# Reading a Binder Interface, One Substitution at a Time

The target is a DUF3168 domain-containing protein from the bacterium Solimonas fluminis: MAPARDGADPAGAACGLGRFAKEDHREGGEEEVKDQLYTILSTASGVEALVSDRIYALVIPQRAWKDQQVQPCIVSSQTSLEENVSYCGATGLARTRFQIDAYAVEYEAAGEVAAAIKAALRDYRGLVGGVLIKHAALESEFDLTDPEPGLFRVQQTWAFWHTTE

The binder is a 63-residue minibinder, and its starting sequence is: GHYRIVIDPASRTFRLPDGRILTATVDERDLSSRLGNHSQLVPATDEDGDEILLLVPYRVEDQ

Predicted starting complex, target first:
């Protein structure tokens, strides 16, 4: 039977109002996109081989240290979200940008992690945690040769086009 | 969305977008130097006292 429909039926004038009125707890949550990125990177064998599970949001936690050295790791930060709306139906894609950094105490190791990230994301298209990712593009990559504090970093900026809601 | 780290230089604290509060373990002068010299890693402690290397997002904007 037509369930309360998923609310998508108000493609007309009511398409935004009903959905807004029914939102309850995740209005500011963009954690789904962060969760999707973690899932993609953590399940890519080339990434796992280099950083194990050391894929973090925002900070490098204490558990990344071994023998007083940060182990090779990935840190991500969402930097923007841009939404597209095509008609009164909210079926347009969103574009979410992340800064994704590869860290290691050795120069070549940081580069290897960065290459593994590119291999995992460049070809990615799929449904992850209820979000369909249509396209991922590397927008910039910088190889920082004067690292502080004693870590080498390859900084990447990625854009993801994905469904909303 | 809201993805900004909020920095309070006087208390040397950072509020992360996920609600965590971190305190830098370096003094104010060193903190200012790290933030101003393209260093994005700041030694800090979380609310439980555990050591964290805080990555302050550095955007490489079109130059």
């Amino acid at each position: 039977m037509a369930p309360a429909r998923d609310g998508a039926d108000p493609a007309g004038a009511a398409c935004g109002l009903g959905r807004f009125a029914k939102e309850d707890h995740r209005e500011g949550g963009e954690e789904e996109v962060k969760d999707q990125l973690y899932t993609i990177l953590s399940t890519a064998s080339g990434v796992e081989a280099l950083v194990s599970d050391r894929i973090y949001a925002l900070v490098i936690p204490q558990r990344a240290w071994k023998d007083q050295q940060v182990q090779p790791c990935i840190v991500s930060s969402q930097t923007s979200l841009e939404e597209n709306v095509s008609y009164c139906g909210a079926t347009g894609l969103a574009r979410t940008r992340f800064q994704i950094d590869a860290y290691a105490v050795e120069y070549e190791a940081a580069g290897e992690v960065a290459a593994a990230i590119k291999a995992a994301l460049r070809d990615y298209r799929g449904l992850v945690g209820g979000v369909l990712i249509k396209h991922a593009a590397l927008e910039s990559e910088f190889d920082l040769t004067d690292p502080e504090p004693g870590l080498f970093r390859v900084q990447q900026t990625w854009a993801f086009w994905h469904t909303t809601e | 969305g809201h993805y900004r780290i909020v920095i309070d230089p006087a208390s040397r604290t950072f509020r992360l977008p996920d609600g965590r509060i971190l305190t830098a373990t370096v003094d104010e002068r060193d903190l200012s130097s790290r933030l101003g010299n393209h260093s994005q890693l700041v030694p800090a402690t979380d609310e439980d006292g555990d050591e964290i290397l805080l990555l302050v997002p550095y955007r490489v904007e079109d130059q």

Structures and binding outcomes alike are computed here; nothing has been measured in the laboratory.

The site on the target mixes two kinds of surface. One part is greasy: Leu58, Val59, Ile60 and Pro61 lie in a loop, with Trp65 and Val70 close by in sequence. The other part is more polar and charged, with Asp146 and Arg153 on strands and Glu148 in a loop beside Pro147 and Pro149. Gln99, Asp101 and Tyr103 line a neighboring strand. A useful habit is to ask, for each substitution, which kind of surface the side chain would meet, and to guess the outcome before reading on.

The starting design has no reliably modelled placement on the target, so early comparisons offer little contact evidence.

## Tyr3 to Phe with Leu55 to Glu

This variant carries two substitutions, one on the binder's strand 1 and one on its strand 5. It should bind the target less tightly than the best design so far, which is still the starting design, so neither change is kept. Neither design has a trustworthy placement, so no contact explains the result. Glu puts a negative charge where Leu offers a greasy side chain, which may be costly, but the two changes come together and cannot be judged separately.

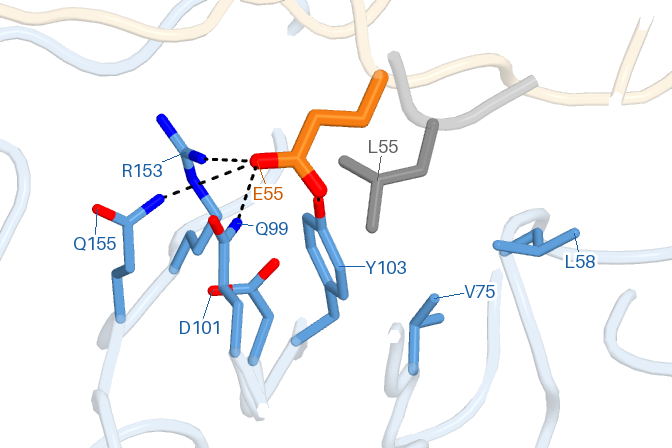
Leu55 to Glu in close-up, old side chain gray and new one orange, with target residues Leu58, Val75, Gln99, Asp101, Tyr103, Arg153 and Gln155 in blue. Dashes in these pictures mark polar contacts in a single prediction; the text goes by what most predictions agree on, which may be fewer bonds.

## Gln40 to Val

Residue 40 sits on the binder's strand 4. What happens to predicted binding with this substitution is that it goes down, and the starting design stays in place. The change trades a polar side chain for a smaller, nonpolar one. With no dependable placement before or after, the contacts cannot say why that matters.

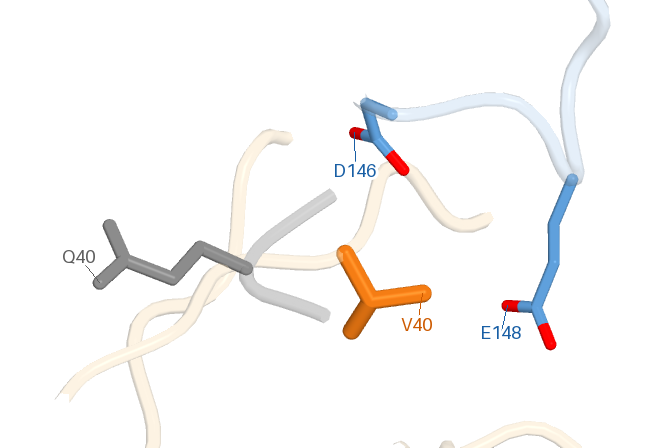
Gln40 to Val in close-up, with the old binder laid onto the new pose and target residues Asp146 and Glu148 drawn.

## Leu41 to Val

The next position along strand 4 loses a little bulk but stays greasy. Leu41 to Val leaves predicted binding to the target about unchanged, so the starting design is retained. In the variant's model, Val41 rests against the target's Asp146; there is no reliable earlier contact to compare it with. The similar character of Leu and Val may be why little changes.

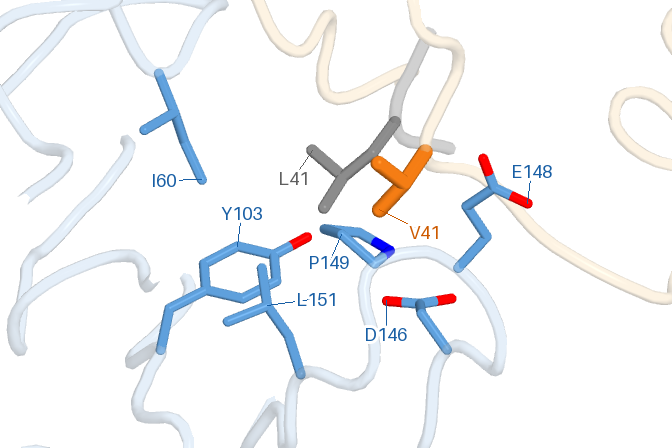
Leu41 to Val in close-up, with target residues Ile60, Tyr103, Asp146, Glu148, Pro149 and Leu151 drawn.

## Leu53 to Ile

Residue 53 lies on the binder's strand 5. The predicted effect of this substitution on binding is detrimental, and it is not carried forward. Leu and Ile are equally greasy and the same size, differing only in where the side chain branches. Shape may therefore matter here, but neither model places the residue well enough to show how.

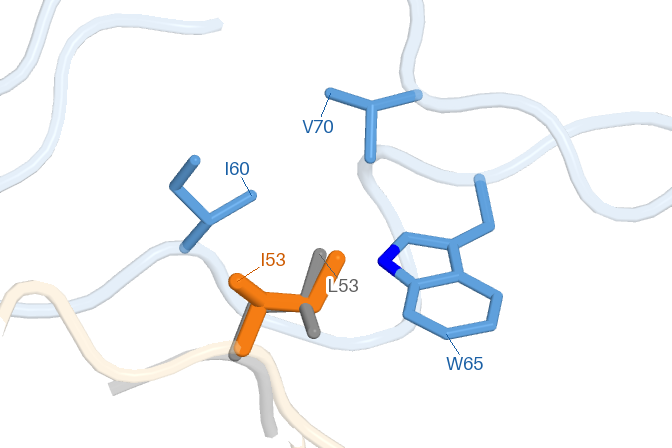
Leu53 to Ile in close-up, with target residues Ile60, Trp65 and Val70 drawn.

## Phe14 to His with Asp30 to Asn

Two substitutions arrive together, one on strand 2 and one in a loop. The pair appears to improve predicted binding by a large margin, and the variant becomes the best design so far. Asn30 now sits against the target's Glu148, while His14 makes no lasting contact. Replacing Asp with Asn removes a negative charge that would sit near the acidic Glu148, a plausible source of relief. Still, the substitutions are not tested apart, so the gain belongs to the pair.

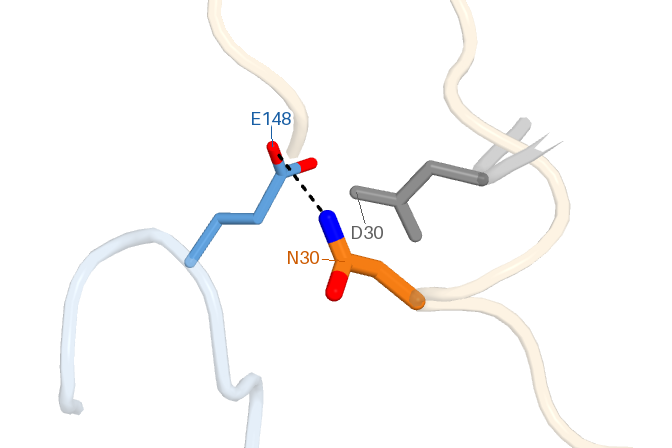
Asp30 to Asn in close-up, with the old binder laid onto the new pose and the target's Glu148 drawn.

## Leu54 to Thr

This strand 5 position goes from a greasy side chain to a smaller, partly polar one. Model output for Leu54 to Thr: strongly impaired predicted binding to the target. The substitution is dropped. Leu54 makes only light contact with the target's Leu58 and Val59, yet with Thr the model no longer gives a dependable placement at all. Thr is probably a poorer partner for those two greasy residues, although such a light contact does not fully account for so large a fall.

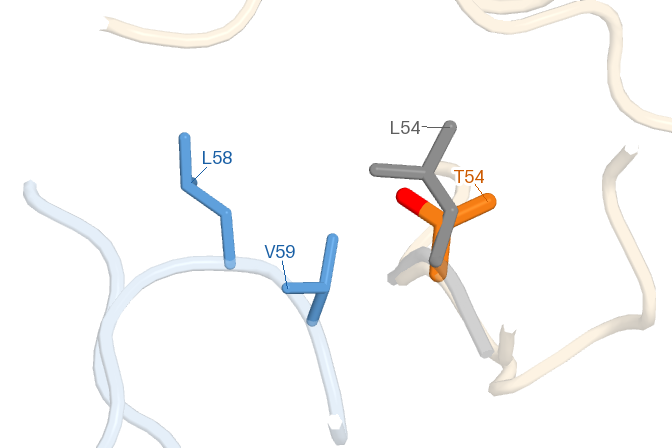
Leu54 to Thr in close-up, with target residues Leu58 and Val59 drawn.

## Ile52 to Ala

Here a bulky strand 5 side chain shrinks to a single methyl group. The Ile52 to Ala variant should bind the target more tightly than the best design so far, and it takes over that role. Ile52 packs against the target's Val59 and Pro61; Ala52 keeps only Pro61. The binder's Leu22 picks up Val59 instead, while Pro43 loses its contact with Trp65. The smaller side chain may let the neighboring residues settle better, but the contact changes point both ways and do not settle the matter.

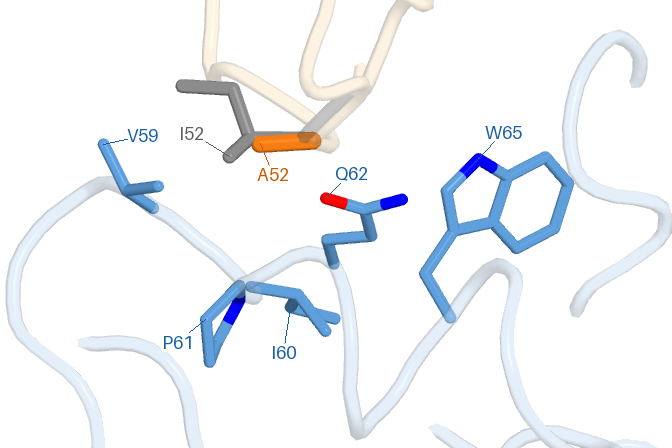
Ile52 to Ala in close-up, with target residues Val59, Ile60, Pro61, Gln62 and Trp65 drawn.

## Gln40 to Val, on the updated design

The strand 4 substitution is now tried in a new setting. What happens to predicted binding is that it stays about where it was, so Gln40 remains. Gln40 packs against the target's Asp146, whereas Val40 only grazes Asp146 and Arg153. The binder's Leu41 gains contact with Asp146 and Pro149, but Asn30 loses its hydrogen bond to Glu148. These gains and losses may roughly cancel.

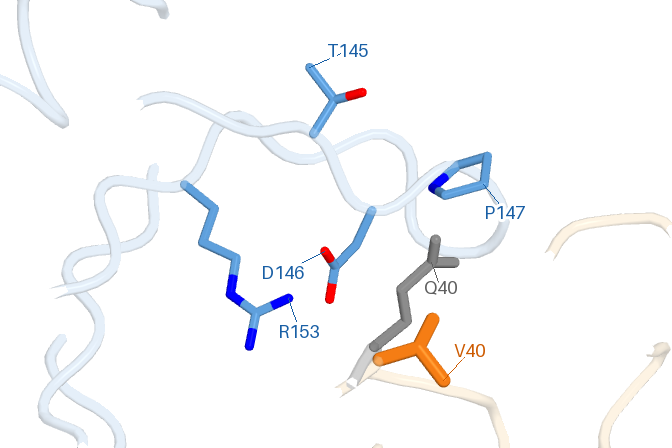
Gln40 to Val in close-up on the updated design, with target residues Thr145, Asp146, Pro147 and Arg153 drawn.

## Gln40 to Ile

A larger greasy side chain goes into the same place. Gln40 to Ile leaves predicted binding to the target about unchanged, and Gln40 is kept. Ile40 touches Asp146, Pro147 and Arg153 only lightly. Elsewhere on the binder, Asn30 trades its hydrogen bond to Glu148 for packing on Pro147, Leu41 reaches Asp146, and Pro43 meets Trp65. Again, new packing may make up for the lost polar contact.

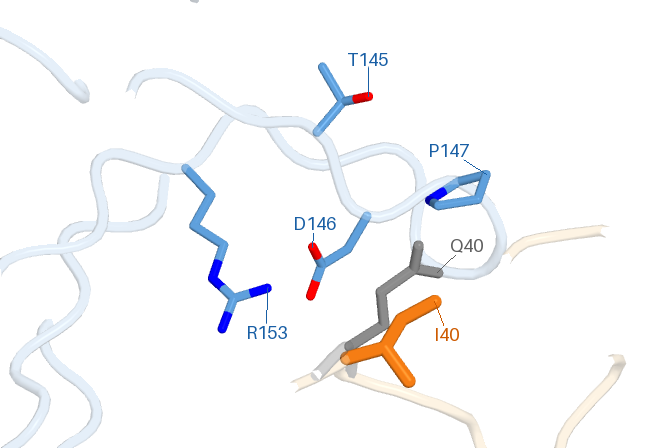
Gln40 to Ile in close-up, with target residues Thr145, Asp146, Pro147 and Arg153 drawn.

## Gln40 to Leu

Leu is greasy like Ile but branches farther from the backbone. The predicted effect of this substitution on binding is neutral, and the best design so far does not change. Leu40 packs on Asp146 just as Gln40 does, while the binder's Asn30 adds packing on Pro147 and Leu41 adds packing on Asp146. The preserved contact fits the flat result, though the added ones bring no predicted benefit.

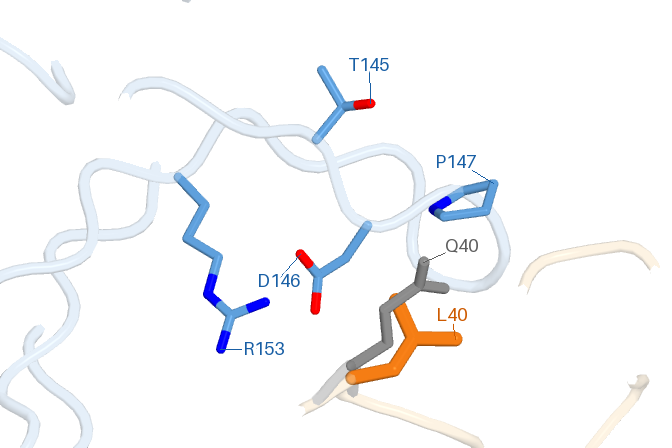
Gln40 to Leu in close-up, with target residues Thr145, Asp146, Pro147 and Arg153 drawn.

## His14 to Trp

In the best design so far, His14 on strand 2 rests against the target's Val59. Replacing it with Trp appears to have no real effect on predicted binding, so His14 stays. The larger aromatic side chain keeps Val59 and adds Leu58. One more greasy contact would look helpful on paper; perhaps this spot contributes too little for it to count.

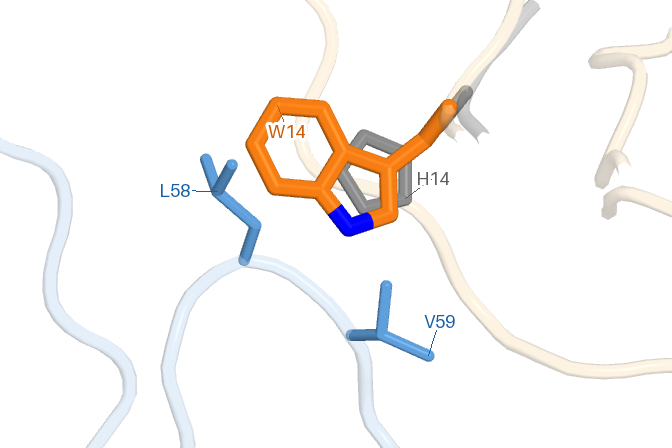
His14 to Trp in close-up, with target residues Leu58 and Val59 drawn.

## His14 to Arg

The same position now receives a long, positively charged side chain. Model output for His14 to Arg: essentially unaltered predicted binding to the target. The substitution is not adopted. Arg14 exchanges Val59 for Leu58 and comes near the target's Lys34, which is also positive. That repulsion may offset whatever the new packing offers.

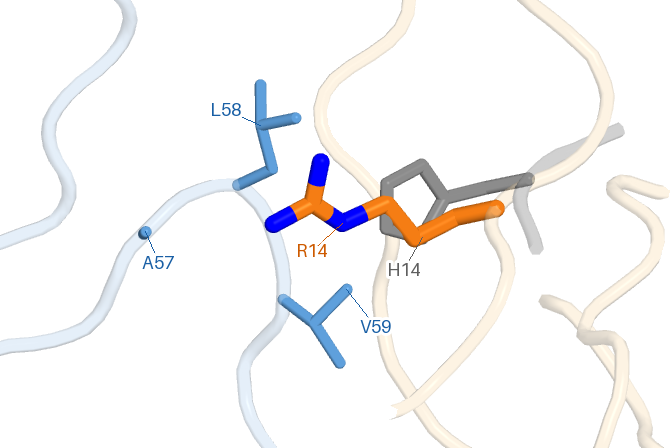
His14 to Arg in close-up, with target residues Ala57, Leu58 and Val59 drawn.

## Leu53 to Phe

Strand 5 now gains an aromatic ring. The Leu53 to Phe variant should bind the target more tightly than the best design so far, and it replaces it. Leu53 packs on the target's Ile60, Trp65 and Pro149. Phe53 keeps Trp65 and Pro149, swaps packing on Ile60 for Val70, and retains the backbone-to-backbone hydrogen bond with Ile60. The binder's Leu41 also gains Asp146 and Pro149.

There are losses too: Asp50 leaves Gln62, Glu51 gives up a salt bridge with Lys66, and Ala52 leaves Pro61. A large, greasy ring probably suits the surface around Trp65 and Val70 well enough to outweigh them.

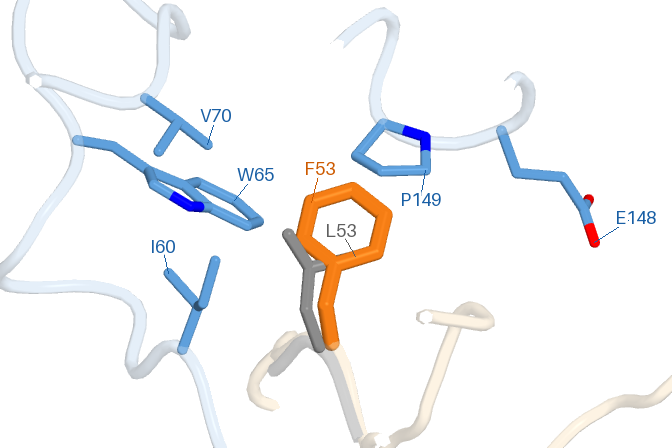
Leu53 to Phe in close-up, with target residues Ile60, Trp65, Val70, Glu148 and Pro149 drawn.

## Gln40 to Val, with Phe53 in place

The strand 4 substitution meets another new background. What happens to predicted binding is that it goes down, and Gln40 is retained. Val40 once more trades packing on Asp146 for a glancing touch on Asp146 and Arg153. Phe53 gains Ile60, but Asn30 loses both its hydrogen bond to Glu148 and its packing there. Losing that whole contact, rather than the hydrogen bond alone, may be what tips the balance.

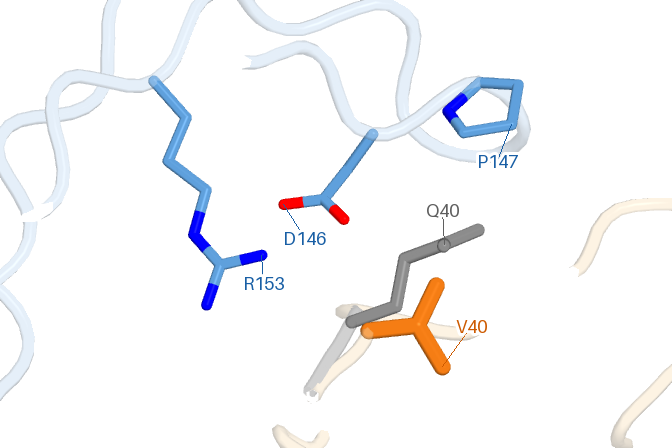
Gln40 to Val in close-up with Phe53 in place, with target residues Asp146, Pro147 and Arg153 drawn.

## Pro57 to Arg

Pro57, near the end of the binder, makes no lasting contact with the target. Pro57 to Arg leaves predicted binding about unchanged, and Pro57 stays. Arg57 forms hydrogen bonds to the target's Ser77 and Gln99, so the flat result is instructive: new polar contacts do not guarantee a gain. The cost of pulling a charged side chain away from water may cancel their value.

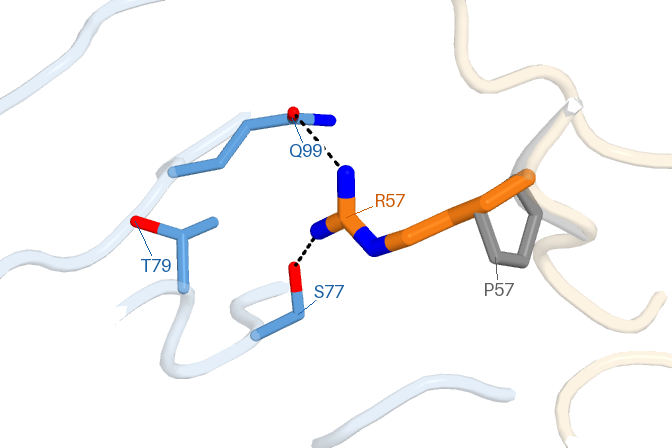
Pro57 to Arg in close-up, with target residues Ser77, Thr79 and Gln99 drawn.

## Asp50 to Ala

This strand 5 substitution removes a negative charge and most of the side chain. Its predicted effect on binding is neutral, so Asp50 is kept. Asp50 has no steady partner on the target, and Ala50 only brushes Gln62. With so little contact on either side, a small effect is unsurprising.

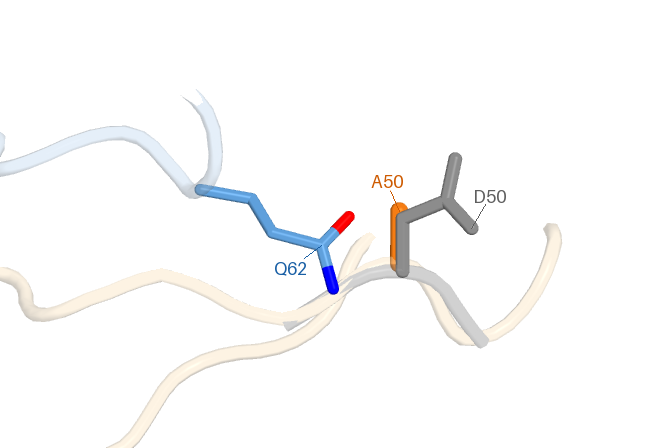
Asp50 to Ala in close-up, with the target's Gln62 drawn.

## The overall best design

The best design overall is the Leu53 to Phe variant, which also carries Phe14 to His, Asp30 to Asn and Ile52 to Ala. Its predicted binding is far better than that of the starting design, and its modelled interface is confident. Its sequence is: GHYRIVIDPASRTHRLPDGRILTATVDERNLSSRLGNHSQLVPATDEDGDEAFLLVPYRVEDQ

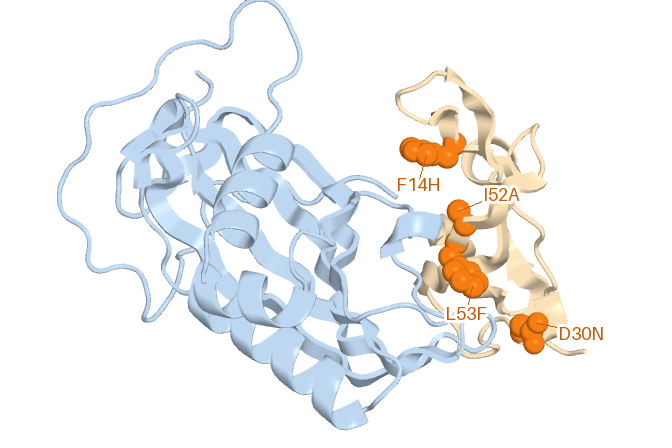
The whole final complex, with the target in pale blue, the binder in pale orange and the side chains that differ from the start as orange spheres.

## What this target wants from a binder

The predictions favor a greasy strand 5 facing the target's loop from Leu58 to Pro61 and nearby Trp65. Position 53 carries much of this: Phe is favored over Leu, and Ile fares worse than Leu in the starting design. Position 54 favors Leu and should not become Thr. Leu55 packs on Leu58 and pairs with it through the backbone; Glu looks unwise there, though it was tried only alongside another change. At position 52, small Ala is favored over Ile.

Strand 4 serves the more polar side. Leu41 packs on Ile60, Tyr103, Asp146 and Pro149, and its backbone hydrogen bonds to Asp146; Val in its place was tested only before a reliable placement existed. Ser39 hydrogen bonds to Gln99 and Arg153, and is untested. Position 40 accepts Gln, Leu or Ile, while Val ranges from neutral to harmful depending on the background.

Near Glu148, an uncharged polar side chain such as Asn30 is a sensible choice and an acidic one a likely risk, although Asn30 was never separated from His14. Position 14 tolerates His, Trp and Arg alike. Positions 50 and 57 offer little leverage in the changes tried, even when new hydrogen bonds form.